The site on urease accessory protein UreE, from Pseudomonadota, posed a problem of mixed chemistry: a binder had to cover leucine, valine and tryptophan side chains while accommodating the charged residues around them. All structures were computed, and each effect on binding was a judgement drawn from the modelled interface, not a measurement.

Target sequence: MRAQSILPAGAWDAAQEIDHVLIDYDRRYRRRILLPTEGGGSVLVDMAQAVRLRDGDGLVLDDGHVVRVCAQPEKLLDIHAHDQASLLRIVWHLGNRHLPVQVHGEHIRIRADHVIEEMVIGLNGHVETVEAPFDPEAGAYAGGHQHQHDDEEDHHHD

Starting binder, an 87-residue minibinder: GDDDEDDDRLIEQVRNFLTHRRIAQKLFDNWLESARKNGDVSEEQIEKIKKEFEEIMREFEAKALYFIEEYGISPEIFLALKKEVNQ

Structure prediction before any mutation:
Amino acid sequence: MRAQSILPAGAWDAAQEIDHVLIDYDRRYRRRILLPTEGGGSVLVDMAQAVRLRDGDGLVLDDGHVVRVCAQPEKLLDIHAHDQASLLRIVWHLGNRHLPVQVHGEHIRIRADHVIEEMVIGLNGHVETVEAPFDPEAGAYAGGHQHQHDDEEDHHHD
Amino acid sequence: GDDDEDDDRLIEQVRNFLTHRRIAQKLFDNWLESARKNGDVSEEQIEKIKKEFEEIMREFEAKALYFIEEYGISPEIFLALKKEVNQ
């Protein structure tokens, strides 16, 4: 199976889905990659430019069927704070470290890291380790595709 | 070559900060909506927390402007990044 285009989540009919792939955050920014499907097949993602694959995106096959992209659950920190100012300062420090952050209701999630966990606790944050899909806020990584390092791209187009 | 990579990295850092500023705004908006719905927080307490939030937002912009001033990103590029990140 081969996909040369993507439809965003919500832009394609679930009846078109014939299979799905599980991929972690690091593998969701690619120009060309062969992915095993959960149905036991494979799909060649073959784009003109590197693209970010998000949870719920549809890989459009040459025959018009769709392979769904699923964010693979991975180790995350679910970060809470008793007061809002502490939570906002944690976000500031995460930004200073260029870390992707997911907004989850009134809380945030990041990829698990012991050093960052210690920083968060020192800023009056409360952390819980969870296994969940990581879907961080779009930003620097959406616009800086050729130099995204969290996606394990060896080189970028442009 | 090297100049292009340094510029891209710096622009990415500024975009990242502006993205985290947007995240902070989103978290405050979510908190405010919940606080008013629950009624556990007085309007006086909301105003106090809003002032703290505004101080933190100024810190976000000050850090982004520091990158611009120290590394020479044009004001036009900064405004374009600000628009890009906020919509």
């Amino acid at each position: 199976m081969r996909a040369q285009s993507i439809l965003p989540a919500g832009a394609w009919d679930a009846a078109q889905e014939i299979d799905h792939v599980l991929i972690d955050y690091d593998r969701r920014y690619r120009r060309r990659i062969l992915l095993p499907t959960e149905g036991g097949g494979s799909v060649l993602v073959d784009m003109a430019q590197a693209v970010r694959l998000r949870d719920g995106d549809g890989l459009v096959l040459d025959d018009g069927h769709v392979v769904r992209v699923c964010a693979q659950p991975e180790k995350l920190l679910d970060i809470h704070a008793h007061d809002q100012a502490s939570l906002l300062r944690i976000v500031w420090h995460l930004g200073n470290r260029h870390l992707p952050v997911q907004v989850h209701g009134e809380h945030i999630r990041i990829r698990a890291d012991h050093v960052i966990e210690e920083m968060v606790i020192g800023l009056n944050g409360h952390v819980e380790t969870v296994e969940a899909p990581f879907d961080p806020e779009a930003g620097a990584y959406a616009g800086g595709h050729q130099h995204q390092h969290d996606d394990e791209e060896d080189h970028h187009h442009d | 070559g090297d100049d292009d990579e340094d510029d891209d990295r710096l622009i990415e850092q500024v975009r990242n900060f502006l993205t985290h500023r947007r995240i902070a705004q989103k978290l405050f908006d979510n908190w405010l909506e919940s606080a008013r719905k629950n009624g556990d927080v007085s309007e006086e307490q909301i105003e106090k927390i809003k002032k703290e939030f505004e101080e933190i937002m100024r810190e976000f912009e000050a850090k982004a402007l520091y990158f611009i001033e120290e590394y020479g990103i044009s004001p036009e590029i900064f405004l374009a990044l600000k628009k890009e990140v906020n919509q």

The binder met the target with its first two helices and served as the current lead until displaced. Below, spelled-out residues belong to the binder and three-letter names to the target.

As for histidine 20 to phenylalanine and phenylalanine 28 to aspartate, both in helix 1, the binder was predicted to bind about as well as before. The new ring at 20 kept Leu94, Gly95 and Val101 but lost Val91 and a hydrogen bond to the Leu99 backbone, suggesting that bond was dispensable. Neither change was kept.

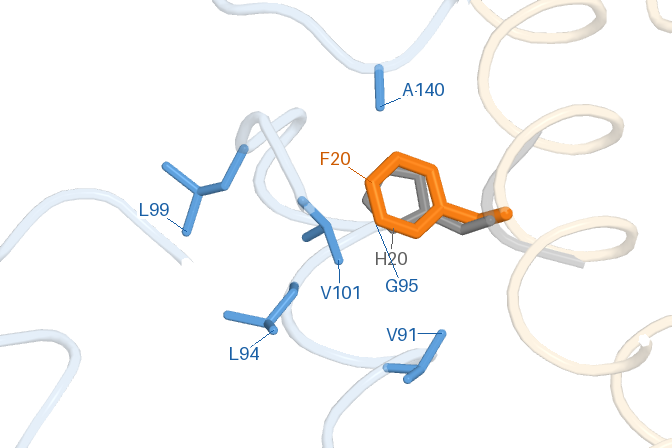
Histidine 20 to phenylalanine near Leu94, Gly95 and Val101, with the old side chain gray, the new one orange and target residues blue. Only one of the repeated predictions is pictured each time, with dashes for its possible hydrogen bonds; the description keeps to bonds found in a majority of the models.

With histidine 20 to asparagine, arginine 22 to aspartate, alanine 24 to glutamine and phenylalanine 53 to arginine, the predicted hold on the target loosened. Arginine 22's salt bridge to Glu137 disappeared, and positions 20 and 53 withdrew from their nonpolar partners. Glutamine 24 reached Leu88 and Val91, evidently without compensating.

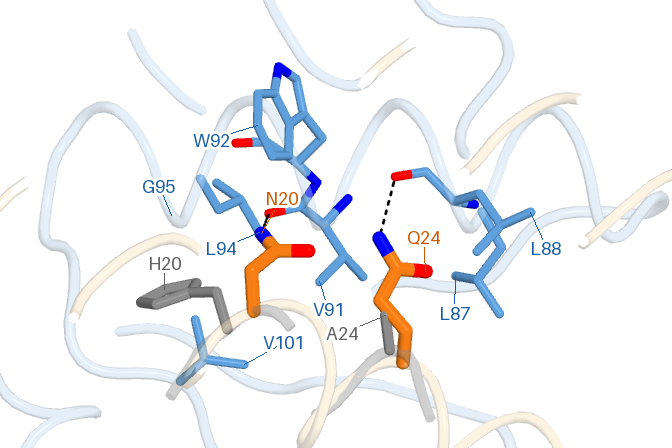
Histidine 20 to asparagine and alanine 24 to glutamine, near Leu88, Val91 and Gly95.

Following arginine 15 to valine, asparagine 30 to aspartate, serine 34 to arginine and phenylalanine 60 to isoleucine, the complex showed severely impaired binding in the prediction. Arginine 34 gained a salt bridge to Glu106, but valine 15 only grazed Gly139, and isoleucine 60, in helix 2, kept Trp92 while losing Val91. The lead stood.

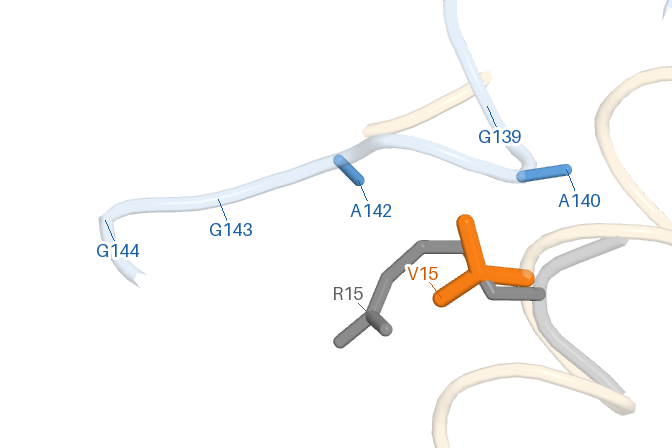
Arginine 15 to valine beside Gly139 and Ala140.

The next round changed glutamate 12 to isoleucine, leucine 27 to aspartate, phenylalanine 60 to leucine and glutamate 84 to tyrosine. What followed for predicted binding was a large impairment, with no reliable pose. Leucine 27 had rested against Leu87 and Ile108, where burying a carboxylate would plausibly be costly.

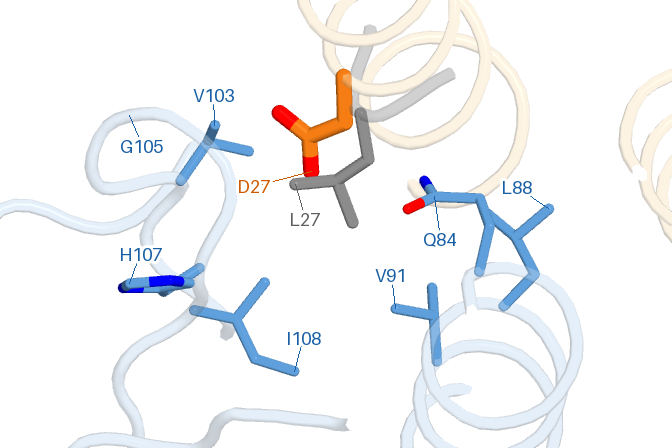
Leucine 27 to aspartate, laid onto the earlier design's pose, near Gln84, Val103 and Ile108.

For asparagine 30 to leucine and phenylalanine 60 to valine, the computed call was that binding was sharply down. Position 30 remained marginal. Valine 60 lost Val91, and phenylalanine 17 came away from Gly95 and Asn96. As with isoleucine, a side chain branched close to the backbone may have fitted poorly at 60.

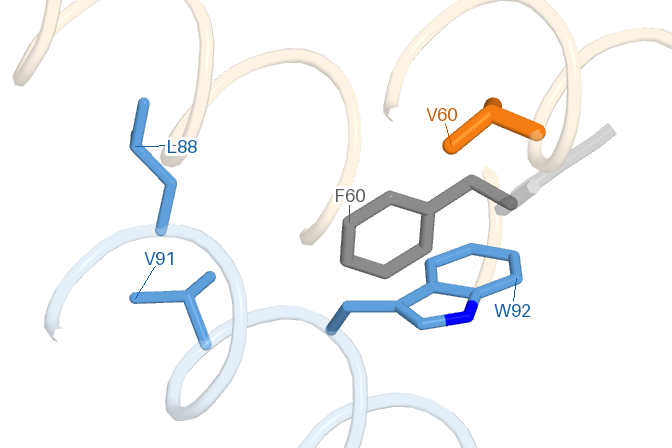
Phenylalanine 60 to valine beside Leu88, Val91 and Trp92.

Predicted binding with isoleucine 23 to aspartate and leucine 27 to isoleucine worsened greatly, and the binder could not be placed with confidence. Isoleucine 23 had covered Val91, Val101 and Val103. A charge among those valines seemed the likelier culprit, though the changes were not separated.

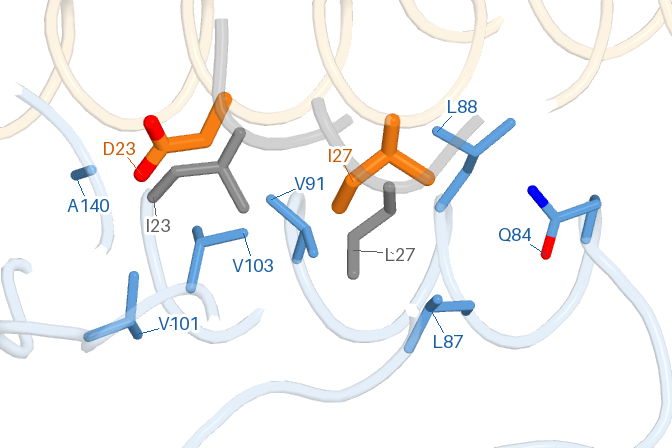
Leucine 27 to isoleucine and isoleucine 23 to aspartate, near Leu87, Val91, Val101 and Val103.

As for aspartate 6 to alanine, serine 34 to arginine, isoleucine 49 to leucine and glutamate 59 to leucine, the binder ended up binding better in the model. In a shifted pose, arginine 34 replaced a hydrogen bond to Glu106 with a salt bridge, and leucine 49 added Ala85 to its Gln84 contact. Leucine 59 traded a salt bridge with Arg89 for packing against Trp92, a natural partner for a nonpolar side chain. Position 6 stayed off the interface. All four changes entered the current lead.

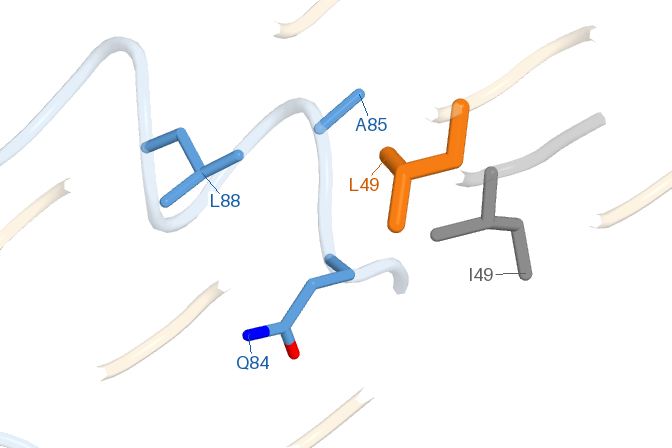
Isoleucine 49 to leucine beside Gln84, Ala85 and Leu88.

With isoleucine 11 to leucine, arginine 15 to leucine, leucine 27 to phenylalanine and phenylalanine 60 to tryptophan, the modelled hold was essentially unchanged. Phenylalanine 27 added Val91, Val103 and Ile108, and tryptophan 60 added Val91 and Gly95, but isoleucine 23 lost Val91. Larger rings seemed to fit without a net benefit, and the lead stayed.

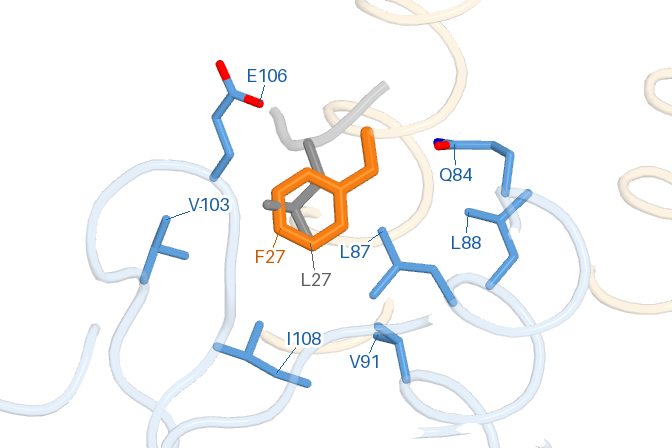
Leucine 27 to phenylalanine among Leu87, Val91, Val103 and Ile108.

Following arginine 15 to glutamate, alanine 24 to glutamate, leucine 27 to phenylalanine and leucine 49 to phenylalanine, the complex showed greatly impaired predicted binding and no dependable pose. Phenylalanine 27 had just been tolerated, so suspicion fell on the others, particularly a charge at 24, where alanine had lightly brushed Leu88 and Val91.

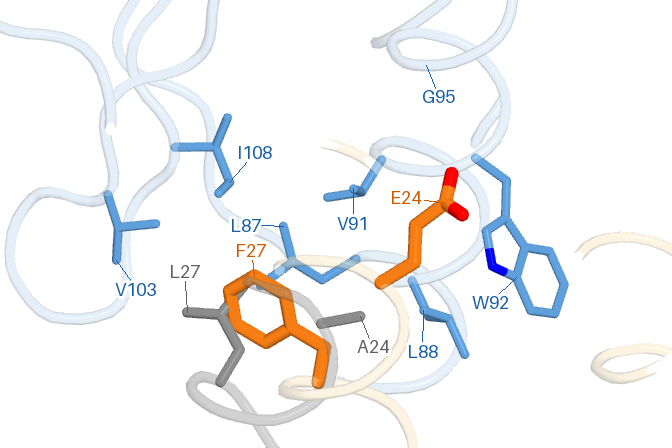
Leucine 27 to phenylalanine and alanine 24 to glutamate, near Leu88, Val91 and Trp92.

The binder was then changed by arginine 22 to glutamine and alanine 24 to glutamate. The expected consequence for binding was a large impairment. The salt bridge from 22 to Glu137 vanished, and glutamate 24 pressed against Leu88 and Val91 as the pose moved. Either the lost ion pair or the crowded carboxylate could have been responsible.

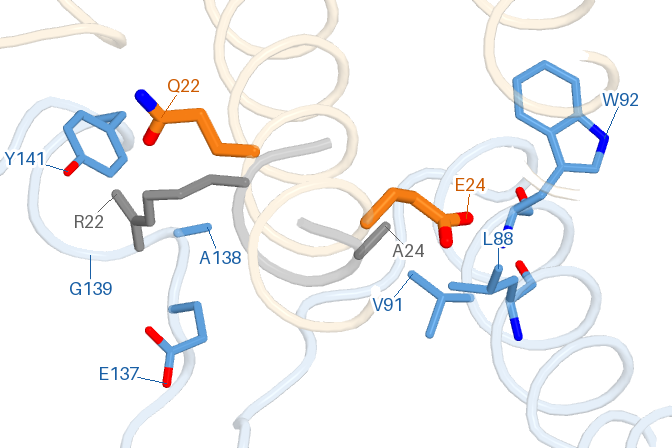
Alanine 24 to glutamate and arginine 22 to glutamine, near Leu88, Val91 and Glu137.

The call for arginine 9 to leucine, phenylalanine 17 to tyrosine, phenylalanine 53 to leucine and phenylalanine 60 to leucine was that predicted binding was flat. Tyrosine 17 settled against Gly95 and His98, while leucines 53 and 60 preserved the contacts with Leu88 and Trp92. Neither helix 2 position appeared to require an aromatic ring. Nothing was carried forward.

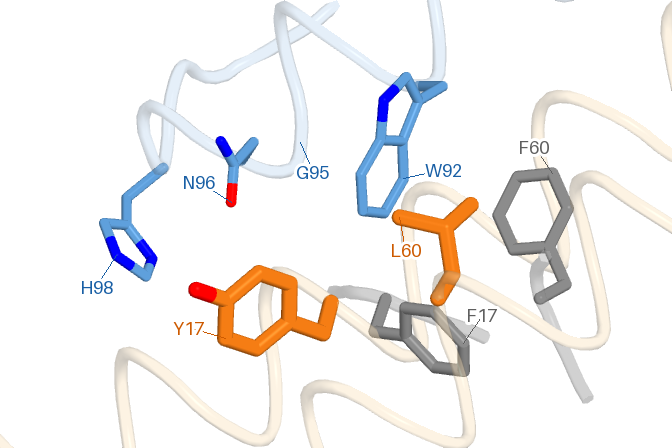
Phenylalanine 17 to tyrosine and phenylalanine 60 to leucine, near Trp92, Gly95 and His98.

Computed binding with arginine 9 to alanine and glutamate 84 to valine held level. Neither position, in helices 1 and 3 respectively, touched the target steadily before or after. The lead was retained.

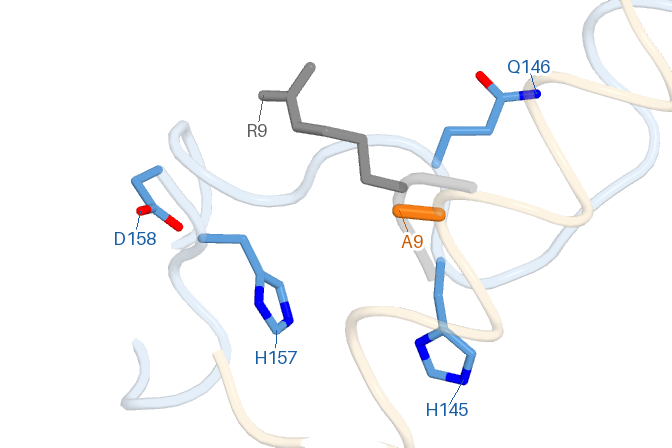
Arginine 9 to alanine, with His145, Gln146, His157 and Asp158.

As for leucine 27 to alanine, arginine 34 to alanine, phenylalanine 60 to glutamate and lysine 63 to histidine, the binder was predicted to bind far worse. Several interactions went together: the backbone hydrogen bond from 27 to Gln84, the salt bridge to Glu106, most of the packing between 60 and Trp92, and lysine 63's hydrogen bond to Asn96. No single loss could be blamed.

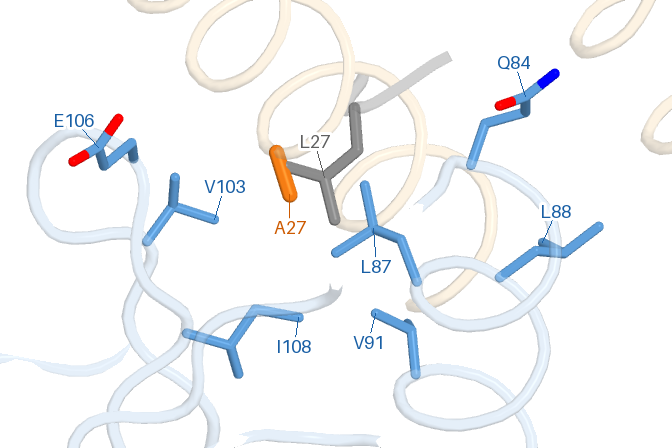
Leucine 27 to alanine near Gln84, Leu87, Val103 and Ile108.

With lysine 26 to leucine and leucine 65 to glutamine, the predicted hold tightened. Position 26 gave up a salt bridge to Glu137, and neither new side chain made steady contact, so their own contacts did not explain the gain. The pose shifted, however, pairing glutamate 12 with Arg52 and letting asparagine 16 hydrogen-bond to the His98 backbone. This became the current lead.

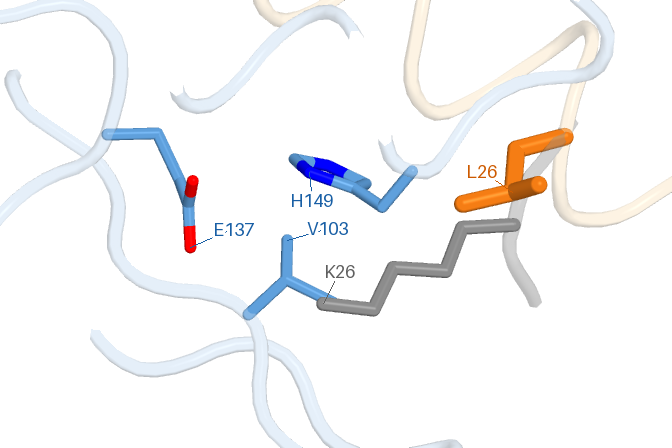
Lysine 26 to leucine near Val103 and Glu137.

Following glutamine 13 to asparagine, threonine 19 to arginine, histidine 20 to alanine and aspartate 29 to glutamate, the complex showed improved binding in the model. Arginine 19 kept threonine's contact with Glu137 and reached Pro136, hydrogen-bonding to its backbone. Alanine 20 surrendered most of histidine's packing, perhaps letting helix 1 reseat, since leucine 26 now met Ala140 and phenylalanine 28 met Leu88. Position 13 still touched His98, and 29 remained clear. All four were carried forward.

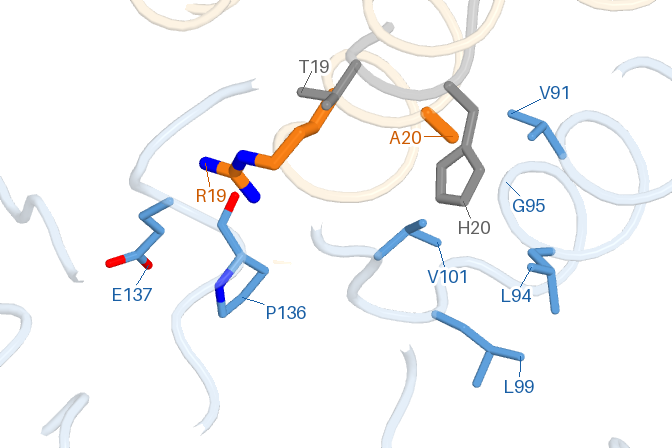
Histidine 20 to alanine and threonine 19 to arginine, near Val91, Gly95, Pro136 and Glu137.

The following round changed asparagine 13 to histidine and glutamate 52 to phenylalanine, with no net effect on predicted binding. Histidine 13 added a hydrogen bond to His98. Phenylalanine 52 exchanged a salt bridge with Arg89 for packing against Ala85, Leu88 and Arg89, apparently an even trade overall. The lead remained.

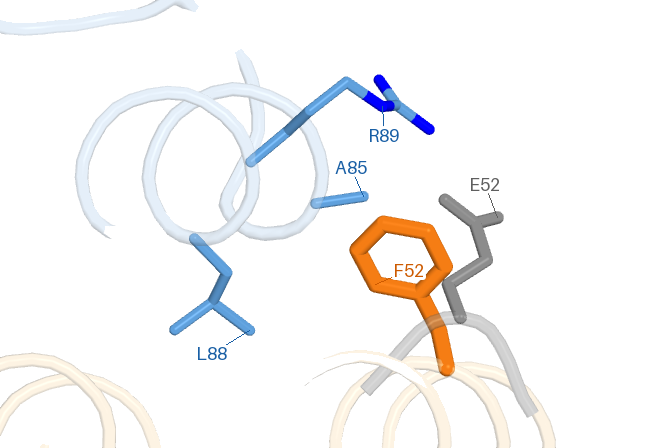
Glutamate 52 to phenylalanine beside Ala85, Leu88 and Arg89.

For aspartate 8 to isoleucine, asparagine 16 to tryptophan, phenylalanine 17 to isoleucine and isoleucine 23 to methionine, the computed call was that binding was down. Methionine 23 kept the three valines. Tryptophan 16 spread onto Pro136 and Glu137 but lost the hydrogen bond to the His98 backbone, and may have displaced arginine 19, which no longer packed against Pro136.

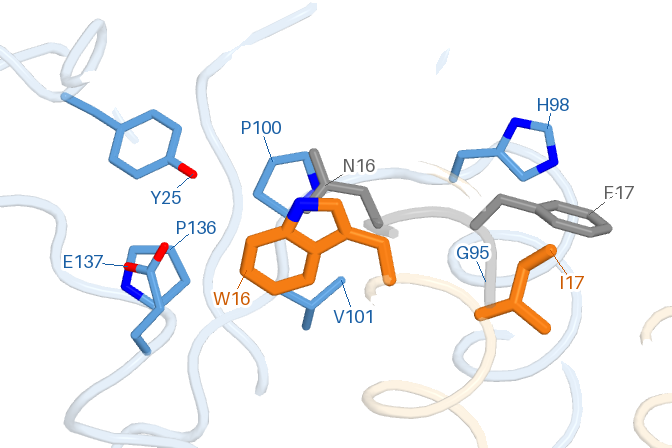
Asparagine 16 to tryptophan and phenylalanine 17 to isoleucine, near His98, Pro100, Pro136 and Glu137.

The best design was therefore the lead that introduced arginine 19 and alanine 20. Its modelled interface was confident, and it was predicted to bind far better than the start.

Final binder: GDDDEADDRLIENVRNFLRARRIAQLLFENWLERARKNGDVSEEQIEKLKKEFEEIMRLFEAKAQYFIEEYGISPEIFLALKKEVNQ

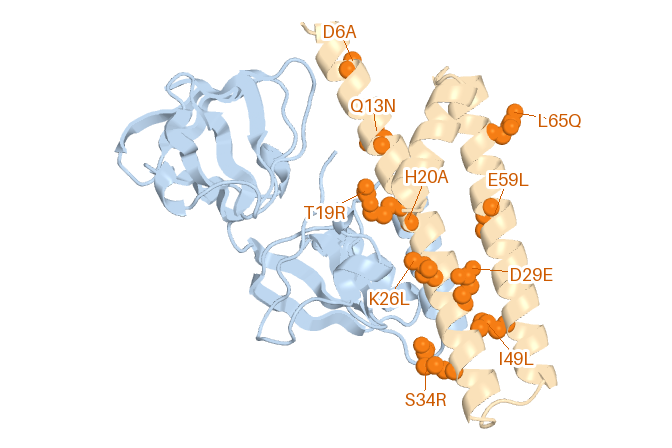
The whole final complex, with the target pale blue, the binder pale orange and side chains that differ from the start as orange spheres.

Because changes came in groups, the lessons were inferences. The predictions favored a nonpolar core: isoleucine 23 on Val91, Val101 and Val103, leucine or phenylalanine at 27 on Leu87, and leucine 49 by Gln84 and Ala85. Leu88 accepted phenylalanine or leucine at 53, while Trp92 was covered by leucine 59 and an aromatic residue or leucine at 60. Alanine suited 20 and 24.

Around that core, they favored polar partners: glutamate 12 for Arg52, asparagine 16 and arginine 19 for the His98 and Pro136 backbones, arginine 34 for Glu106 and lysine 63 for Asn96. They argued against carboxylates at 23, 24, 27 or 60, valine or isoleucine at 60, and possibly tryptophan at 16 or the removal of arginine 22. Extra bulk and extra contacts did not by themselves bring better predicted binding.